Recognition of a LigA-related protein by an antibody Fv

A helical tyrosine, offering a ring to pack against and a hydroxyl for hydrogen bonding, lay at the centre of the binding site on a DNA ligase LigA-related protein from Gammaproteobacteria. The structures and effects described here were predicted by a model and remain unverified by experiment.

Target sequence: MYTEDQVKEIMQLTGELLQPNNYSDTQSVAMLSKALRFHEYRYYVLSEPLIADIEYDTLYKKLVELETRNPK

Starting Fv: VH: EVKLQQSGAELVKPGASVKLSCTASGFTLTGSVIHWVKQRPGQGLEWIGRILTSYGEVKYDPKFQGKATITVDMYSNIAYLRLTSLTSEDTAVYYCGREFPFGKTFLWGAGTTVTVSS VL: DIELTQSPSSVPVTLGESVSISCRSSTSVQVINGNSQLYWFLQRPGQSPQLLIYYASNRASGVSDRFSGSGSGTDFTLRISRVEAGDFGVYYCLQASSTSYTFGSGTKLEIK

Predicted starting complex, target first:
């Protein structure tokens, strides 16, 4: 489902999202959703995750926090 | 409150089909893994299958291939289990369950009783 | 096709006793990120299943530390310390693999 170039792009994105950053809330929601969807695919479809479970949890909690303060 | 609300009891005749619903309340189904489980009277739990709601990808236990169809309507926030060619062996309680994330939580509905009677 | 066999099938227990329940898999349980894909559930009479343990040994949120899980490969154990009235019901192990999920045969915990 994902090409090698897409994997590299999303892994770079994942690294950025796990660190403090200056993305807007709107950008962050879009980017977190893209990363979380990819890592779900790695886990459940391929059984070959590229991040630790705690890193996934961190991304997920960030998305939930953003969605709580921007209910749209 | 976060919950899965399952549809009401069904009394159906042999050979018919039935479609059971599982409505998410307090959360969206996005990114969820939704399981369906069968339990015949006085018996253990049997896994039917699960759907990855973001991808529509479904896995079934081989015993339920051709018997069960799992779908989701993301607009209405409902997961479905369709059972076909019903026999007395299909008389059971059917549970839906949400796994999220990566097996750390399982939220279960209260179950729907299906009774197949001639 | 993976089979999970639990033993004993039934165990009478006095309140305050400790008990161990076994789950044996016909093949090695899948490991993802170092986590055995093995889960324990309790189903109390007339209720939906409740997750107790995920990844063989991690307690689910809100689950008492009287419950502990252990094991790897094909052999897994759930231990219940100081059994309380709310612990009675049927215990199931569940394995997750890339192709299917399988429940164990079940162990009924009964008051003696």
């Amino acid at each position: 489902m994902y090409t090698e170039d897409q994997v590299k792009e999303i892994m770079q994105l994942t690294g950025e999202l796990l660190q403090p950053n200056n993305y807007s809330d709107t950008q962050s929601v879009a980017m977190l959703s893209k990363a979380l969807r990819f890592h779900e695919y790695r886990y459940y479809v391929l059984s070959e995750p590229l991040i630790a479970d705690i890193e996934y949890d961190t991304l997920y909690k960030k998305l939930v926090e953003l969605e709580t303060r921007n209910p749209k | 409150e976060v919950k899965l609300q399952q549809s009401g009891a069904e009394l159906v005749k042999p050979g018919a089909s039935v479609k059971l619903s599982c409505t998410a309340s307090g959360f969206t189904l996005t990114g969820s893994v939704i399981h369906w489980v069968k339990q015949r009277p006085g018996q253990g739990l049997e896994w039917i299958g699960r759907i990855l709601t973001s991808y529509g990808e479904v896995k079934y236990d081989p015993k339920f291939q051709g018997k069960a169809t799992i779908t989701v309507d993301m607009y209405s926030n409902i997961a479905y289990l369709r059972l076909t060619s019903l026999t007395s062996e299909d008389t059971a309680v059917y549970y839906c369950g949400r796994e999220f994330p990566f097996g750390k939580t399982f939220l279960w509905g209260a179950g729907t009783t299906v009774t197949v009677s001639s | 096709d993976i089979e999970l066999t639990q033993s004993p099938s039934s165990v009478p227990v006095t309140l305050g006793e400790s008990v161990s329940i076994s789950c044996r898999s016909s093949t090695s349980v899948q490991v993802i990120n170092g986590n055995s894909q093995l889960y324990w559930f309790l189903q109390r009479p007339g209720q939906s299943p409740q997750l107790l343990i995920y990844y063989a040994s991690n307690r689910a949120s809100g689950v008492s530390d009287r419950f502990s899980g252990s094991g790897s490969g094909t052999d897994f154990t759930l231990r219940i310390s100081r059994v309380e009235a709310g612990d009675f019901g049927v215990y199931y192990c569940l394995q997750a693999s890339s192709t299917s999920y399988t429940f164990g045969s079940g162990t009924k915990l009964e008051i003696k």

Numbering runs sequentially along each chain. Antibody residues are marked HC (heavy chain) or LC (light chain), and unmarked residues belong to the target. The central tyrosine, Tyr44, was initially surrounded by HC Val33, HC Leu52, HC Glu99 and HC Phe102, while CDR-L1 lay along Tyr43, the loop from Ser47 to Ile51, and Asp53. Each step was made on, and compared with, the best design so far, called the parent sequence.

In the variant with LC N33T and LC Q37Y, the predicted interaction with the target was greatly weakened. In CDR-L1, LC Asn33 had packed on Pro49 and hydrogen-bonded to Asp53 and the Ile51 backbone, while LC Gln37 had bonded to Tyr43. The variant could not be placed reliably, so the loss of these amide bonds was only a plausible cause.

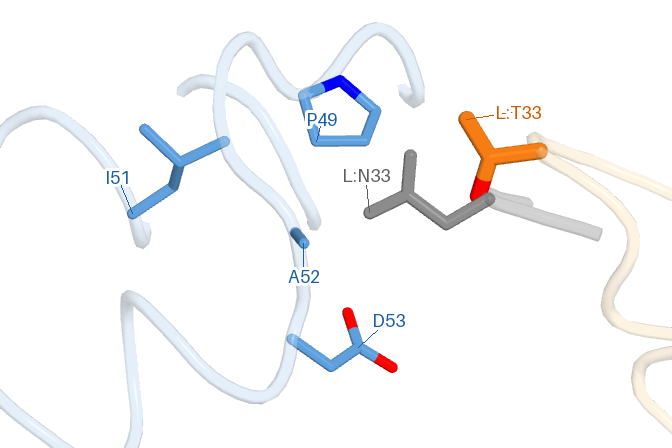
LC N33T overlaid on the parent's pose near Pro49, Ile51 and Asp53, with the old side chain gray, the new one orange and target residues blue. The close-ups each come from a single predicted structure, whose polar contacts are dashed; the text follows the consensus of the predictions, so the two can differ.

The next step combined HC F100L and LC N33V, giving a looser predicted binder than the parent sequence. HC Phe100 in CDR-H3 had rested against Tyr60. Leucine lacks its ring, and valine lacks the hydrogen-bonding amide of LC Asn33, but with no dependable pose neither could be singled out.

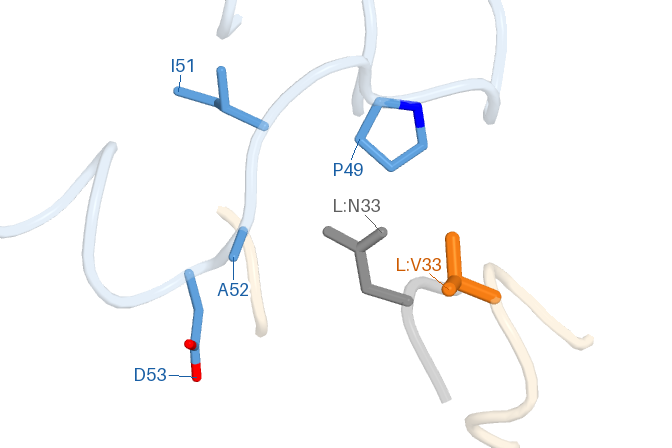
LC N33V with Pro49, Ile51, Ala52 and Asp53.

The binder bearing LC N35P was expected to stick far less well than the parent sequence. LC Asn35 had donated a hydrogen bond to Asp53. Proline has no such donor and may also have distorted CDR-L1, although the new pose was too uncertain to tell.

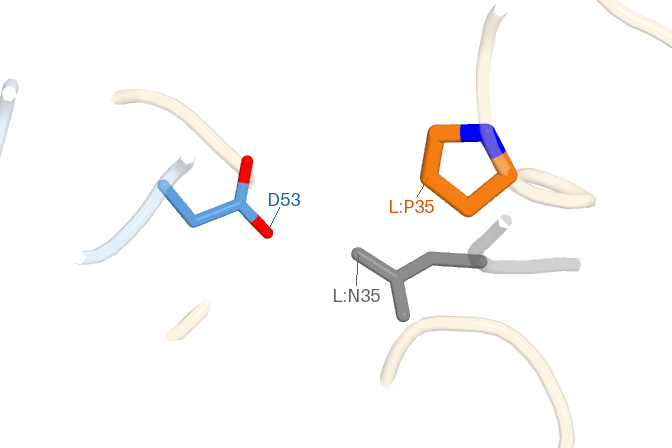
LC N35P with Asp53.

For predicted binding, the pairing of HC E57D and HC G103R was beneficial. In CDR-H3, HC Gly103 had only grazed Tyr44, whereas arginine packed against it and bonded to it through the backbone. In CDR-H2, HC Asp57 brushed Val45, where glutamate had made no lasting contact. HC Phe102 lost its backbone bond to Tyr44, and HC Tyr55 left Met1. The added packing may have outweighed these losses, and both changes entered the parent sequence.

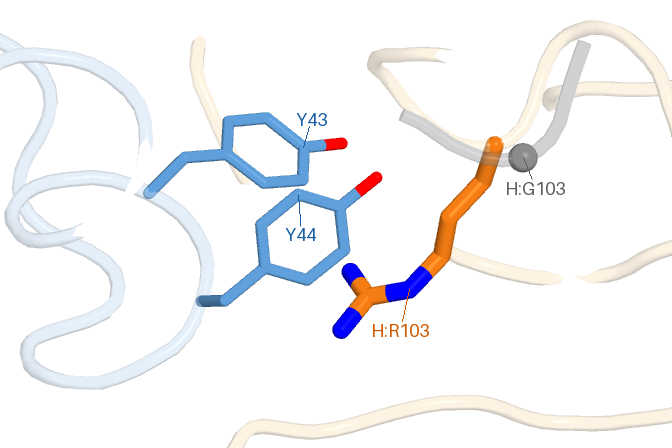
HC G103R with Tyr43 and Tyr44.

The predicted effect of HC S32T with LC I32R was much weaker binding. HC Ser32 in CDR-H1 had scarcely reached Glu40, but LC Ile32 had nestled against Tyr43, Ser47 and Pro49. A long, charged side chain probably suited that patch poorly, though the variant had no reliable pose and the threonine may have contributed.

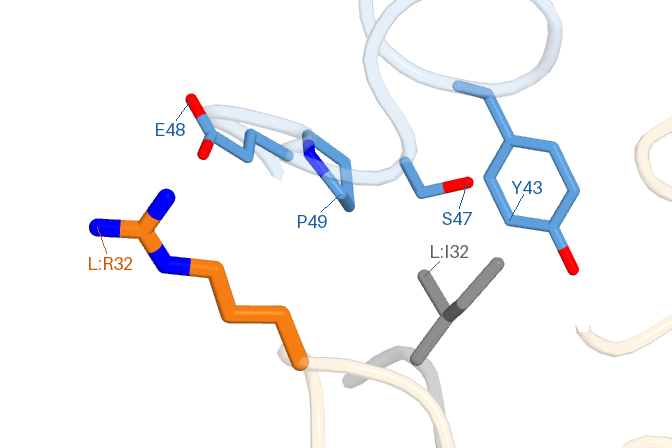
LC I32R overlaid on the parent's pose near Tyr43, Ser47 and Pro49.

In the variant with HC L52V and HC R98I, the modelled interaction was weakened. The shorter valine in CDR-H2 packed on Val45 instead of Tyr44, and isoleucine in CDR-H3 gave up a faint contact with Tyr60. Gains elsewhere, including the restored backbone bond from HC Phe102 to Tyr44, apparently did not compensate.

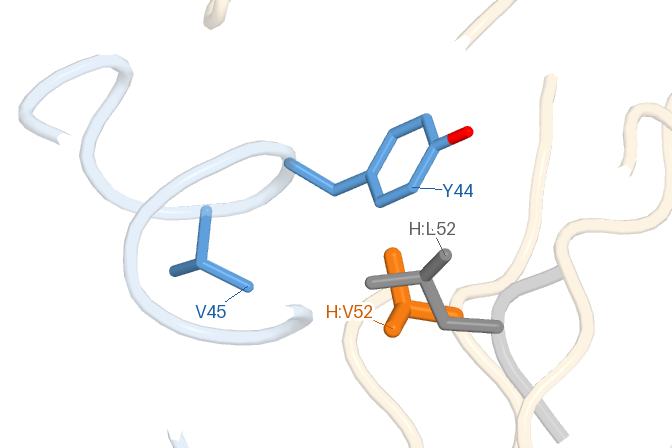
HC L52V with Tyr44 and Val45.

LC Q30N produced a binder predicted to be about as tight as the parent sequence. Shortening this CDR-L1 amide reduced a hydrogen bond with Ser47 to a glancing contact, suggesting that the bond contributed little. Glutamine was retained.

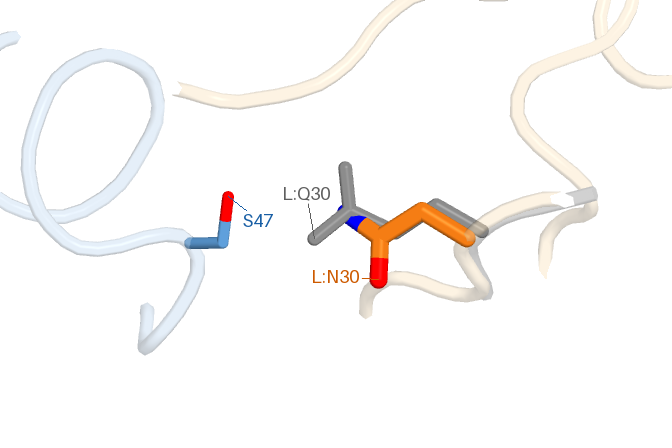
LC Q30N with Ser47.

Bearing HC S32M and HC R103L, the binder was predicted to hold the target far more poorly than the parent sequence. Methionine only skimmed Glu40 and Tyr60, while leucine kept neither the packing nor the backbone bond of arginine at Tyr44. HC Phe100 settled onto Tyr60, but evidently this was not enough.

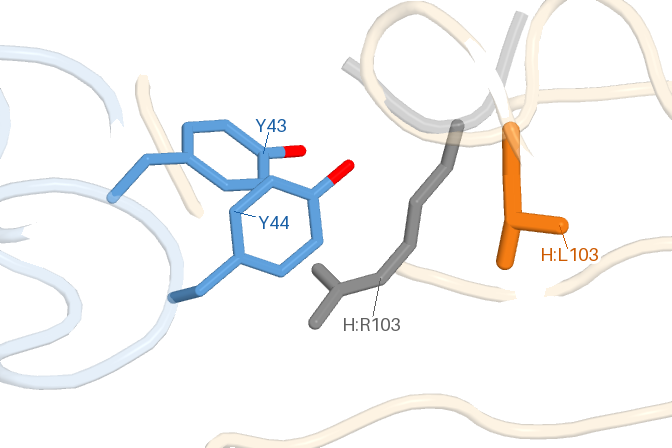
HC R103L with Tyr43 and Tyr44.

HC R50K was detrimental to computed binding. Both side chains at this CDR-H2 position touched Tyr44 only lightly, and HC Phe102 even regained its backbone bond, so the contacts left the result unexplained.

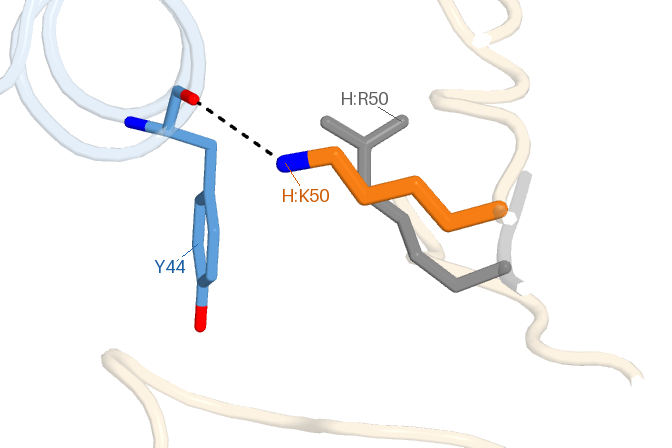
HC R50K with Tyr44.

The expected effect of HC R103S was weaker binding. Serine barely reached Tyr44, and the neighbouring HC Phe102 also stopped packing on it, although LC Tyr55 gained a bond to Tyr43. This isolated change suggested that the long arginine helped hold CDR-H3 against the tyrosine.

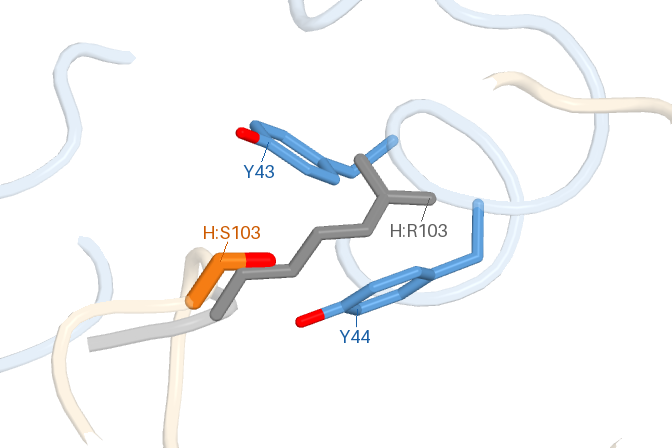
HC R103S with Tyr43 and Tyr44.

With HC R103L and LC N33T together, the predicted interaction was severely weakened. These changes replaced both the arginine at Tyr44 and the amide bridging Ile51 and Asp53. No trustworthy pose emerged, and their shares of the loss could not be separated.

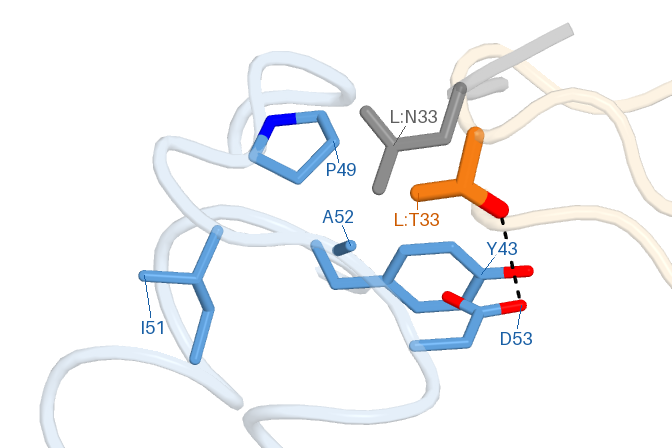
LC N33T with Tyr43, Pro49, Ile51 and Asp53.

HC R103K gave a looser binder than the parent sequence in the model. Lysine kept the packing and backbone bond at Tyr44 and added packing on Tyr43, so the contacts did not account for the decline. Length and positive charge seemed insufficient, and the flat guanidinium group of arginine may have mattered.

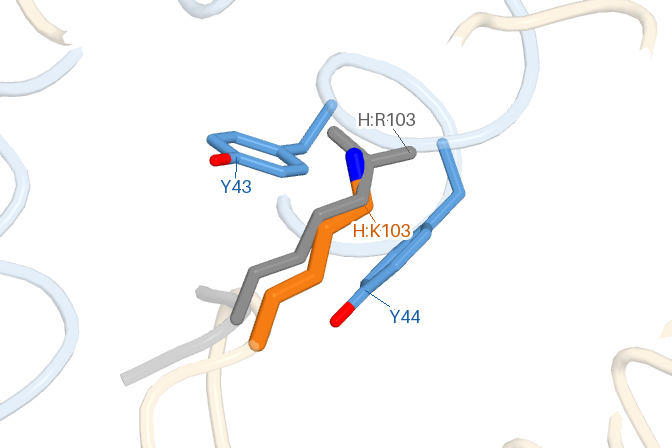
HC R103K with Tyr43 and Tyr44.

The binder carrying HC F100E and LC N33V was expected to adhere much less well than the parent sequence. Glutamate, like phenylalanine in this parent, only brushed Tyr44 and Tyr60. Valine still packed on Pro49 but bonded to neither Ile51 nor Asp53, and LC Asn35 lost Asp53 too. The loss of this polar network was a likely cause, though the added negative charge could also have hurt.

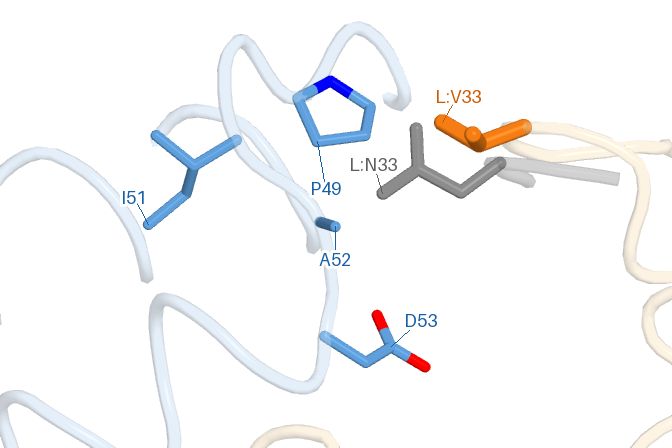
LC N33V with Pro49, Ile51 and Asp53.

As far as predicted binding went, HC L52P was unfavourable. Leucine had packed on Tyr44, whereas proline merely grazed it and Glu40, and HC Phe102 slipped off Tyr44 as well. Gains at Tyr43, Val45 and Tyr60 did not make up for this. As with valine, the shorter side chain seemed to cover the tyrosine inadequately.

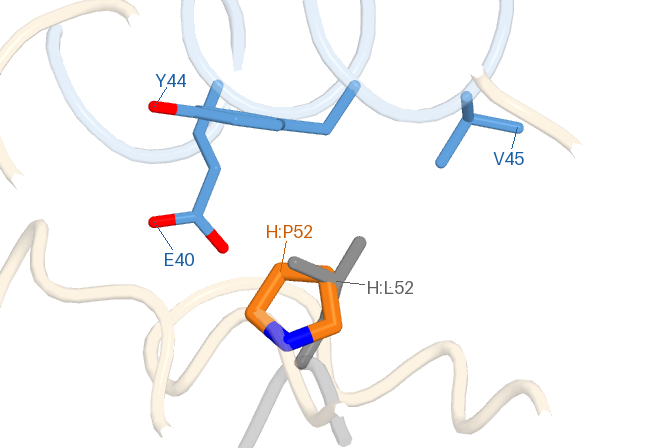
HC L52P with Glu40, Tyr44 and Val45.

The predicted effect of HC G31H was much stronger binding. Glycine in CDR-H1 had hardly touched Glu40. Histidine packed against Ser33, Leu36, Arg37, Glu40 and Tyr60 and hydrogen-bonded to Glu40, although HC Phe102 lost its packing on Tyr44. The imidazole apparently filled unused space while supplying a donor to the carboxylate, and it was carried forward.

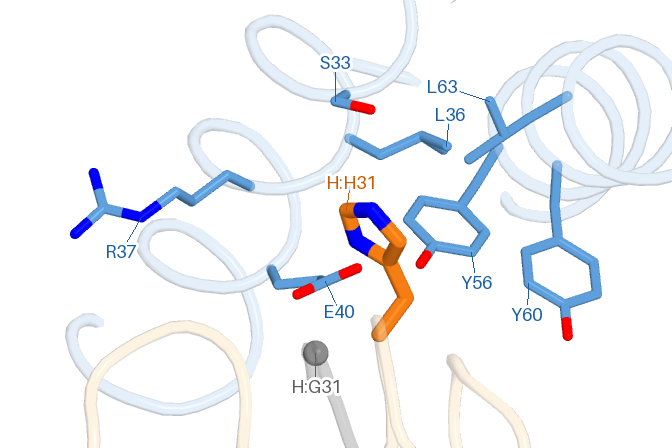
HC G31H with Ser33, Leu36, Arg37, Glu40 and Tyr60.

In the variant with HC Y55N and HC P101G, the modelled interaction was strengthened. HC Tyr55 in CDR-H2 had bonded to Tyr2 and the Arg37 backbone and packed on Arg37 and Tyr41, and HC Pro101 in CDR-H3 had packed on Tyr44 and Tyr56. Both replacements made only light contacts, and LC Tyr55 lost its hold on Asp53. However, HC Arg50 now bonded to the Tyr44 backbone, HC Leu52 packed on Glu40 and HC Asp57 on Val45. The smaller residues may have let the loops settle differently, and both were kept.

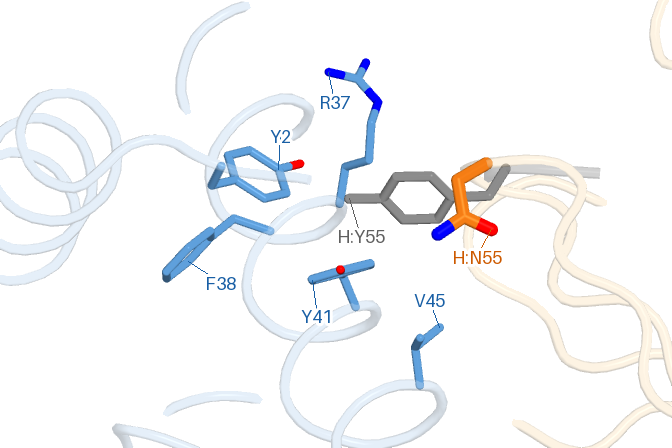
HC Y55N with Tyr2, Arg37, Tyr41 and Val45.

Combining HC K59Q and HC K104D yielded a looser predicted binder than the parent sequence. HC position 59 in CDR-H2 touched Tyr44 faintly with either residue. In CDR-H3, HC Lys104 had hydrogen-bonded to Tyr44, but aspartate made no stable contact. HC Glu99 also lost Tyr44, and HC Phe102 left Asp53. Reversing a charge near HC Glu99 and an acidic target surface may have unsettled the loop.

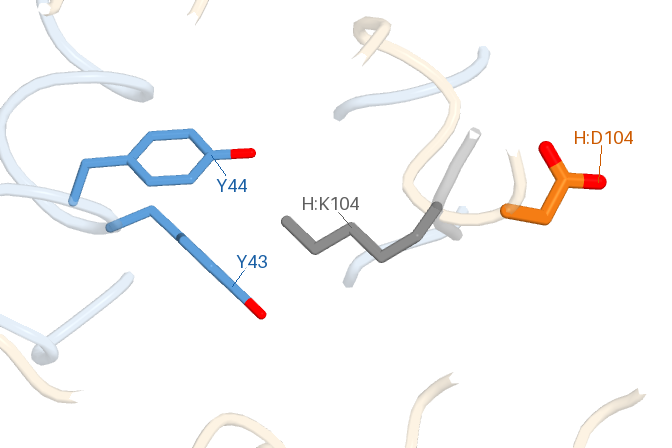
HC K104D with Tyr43 and Tyr44.

The best design therefore carried HC G31H, Y55N, E57D, P101G and G103R, with the light chain unchanged. It was predicted to bind far better than the starting Fv, through a confidently modelled interface. In that model HC Arg103 had shifted to pack on Ile54 and form a salt bridge with the target's Asp57.

Final Fv: VH: EVKLQQSGAELVKPGASVKLSCTASGFTLTHSVIHWVKQRPGQGLEWIGRILTSNGDVKYDPKFQGKATITVDMYSNIAYLRLTSLTSEDTAVYYCGREFGFRKTFLWGAGTTVTVSS VL: DIELTQSPSSVPVTLGESVSISCRSSTSVQVINGNSQLYWFLQRPGQSPQLLIYYASNRASGVSDRFSGSGSGTDFTLRISRVEAGDFGVYYCLQASSTSYTFGSGTKLEIK

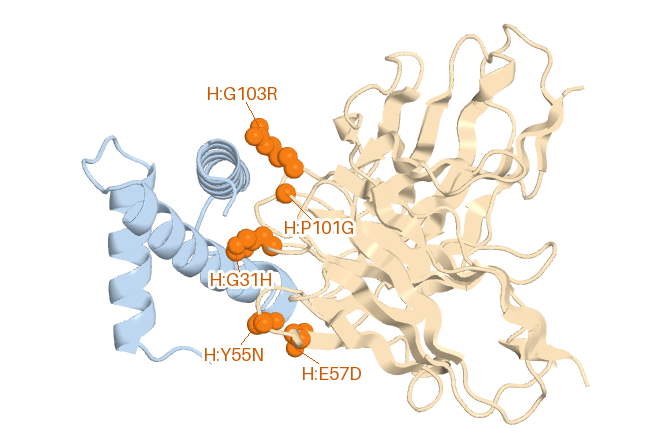
The final complex, with the target pale blue, the binder pale orange and side chains that differ from the start as orange spheres.

Overall, the predictions favoured enclosing Tyr44, with leucine packing at HC 52 and hydrogen bonds from HC Arg50, HC Glu99 and HC Lys104. They favoured histidine at HC 31 beside Glu40 and Tyr60, and arginine over lysine or serine at HC 103. Small residues at HC 55 and 101 were favoured as a pair. On the light chain, the preferred designs kept hydrophobic LC Ile32 against Pro49, amide donors at LC 33 and 35 for Asp53, and LC Gln37 for Tyr43, whereas the bond to Ser47 appeared dispensable. The predictions disfavoured proline at LC 35 or HC 52, lysine at HC 50, and combinations that removed the amides facing Asp53, put a charge at LC 32 or added acidic residues to CDR-H3.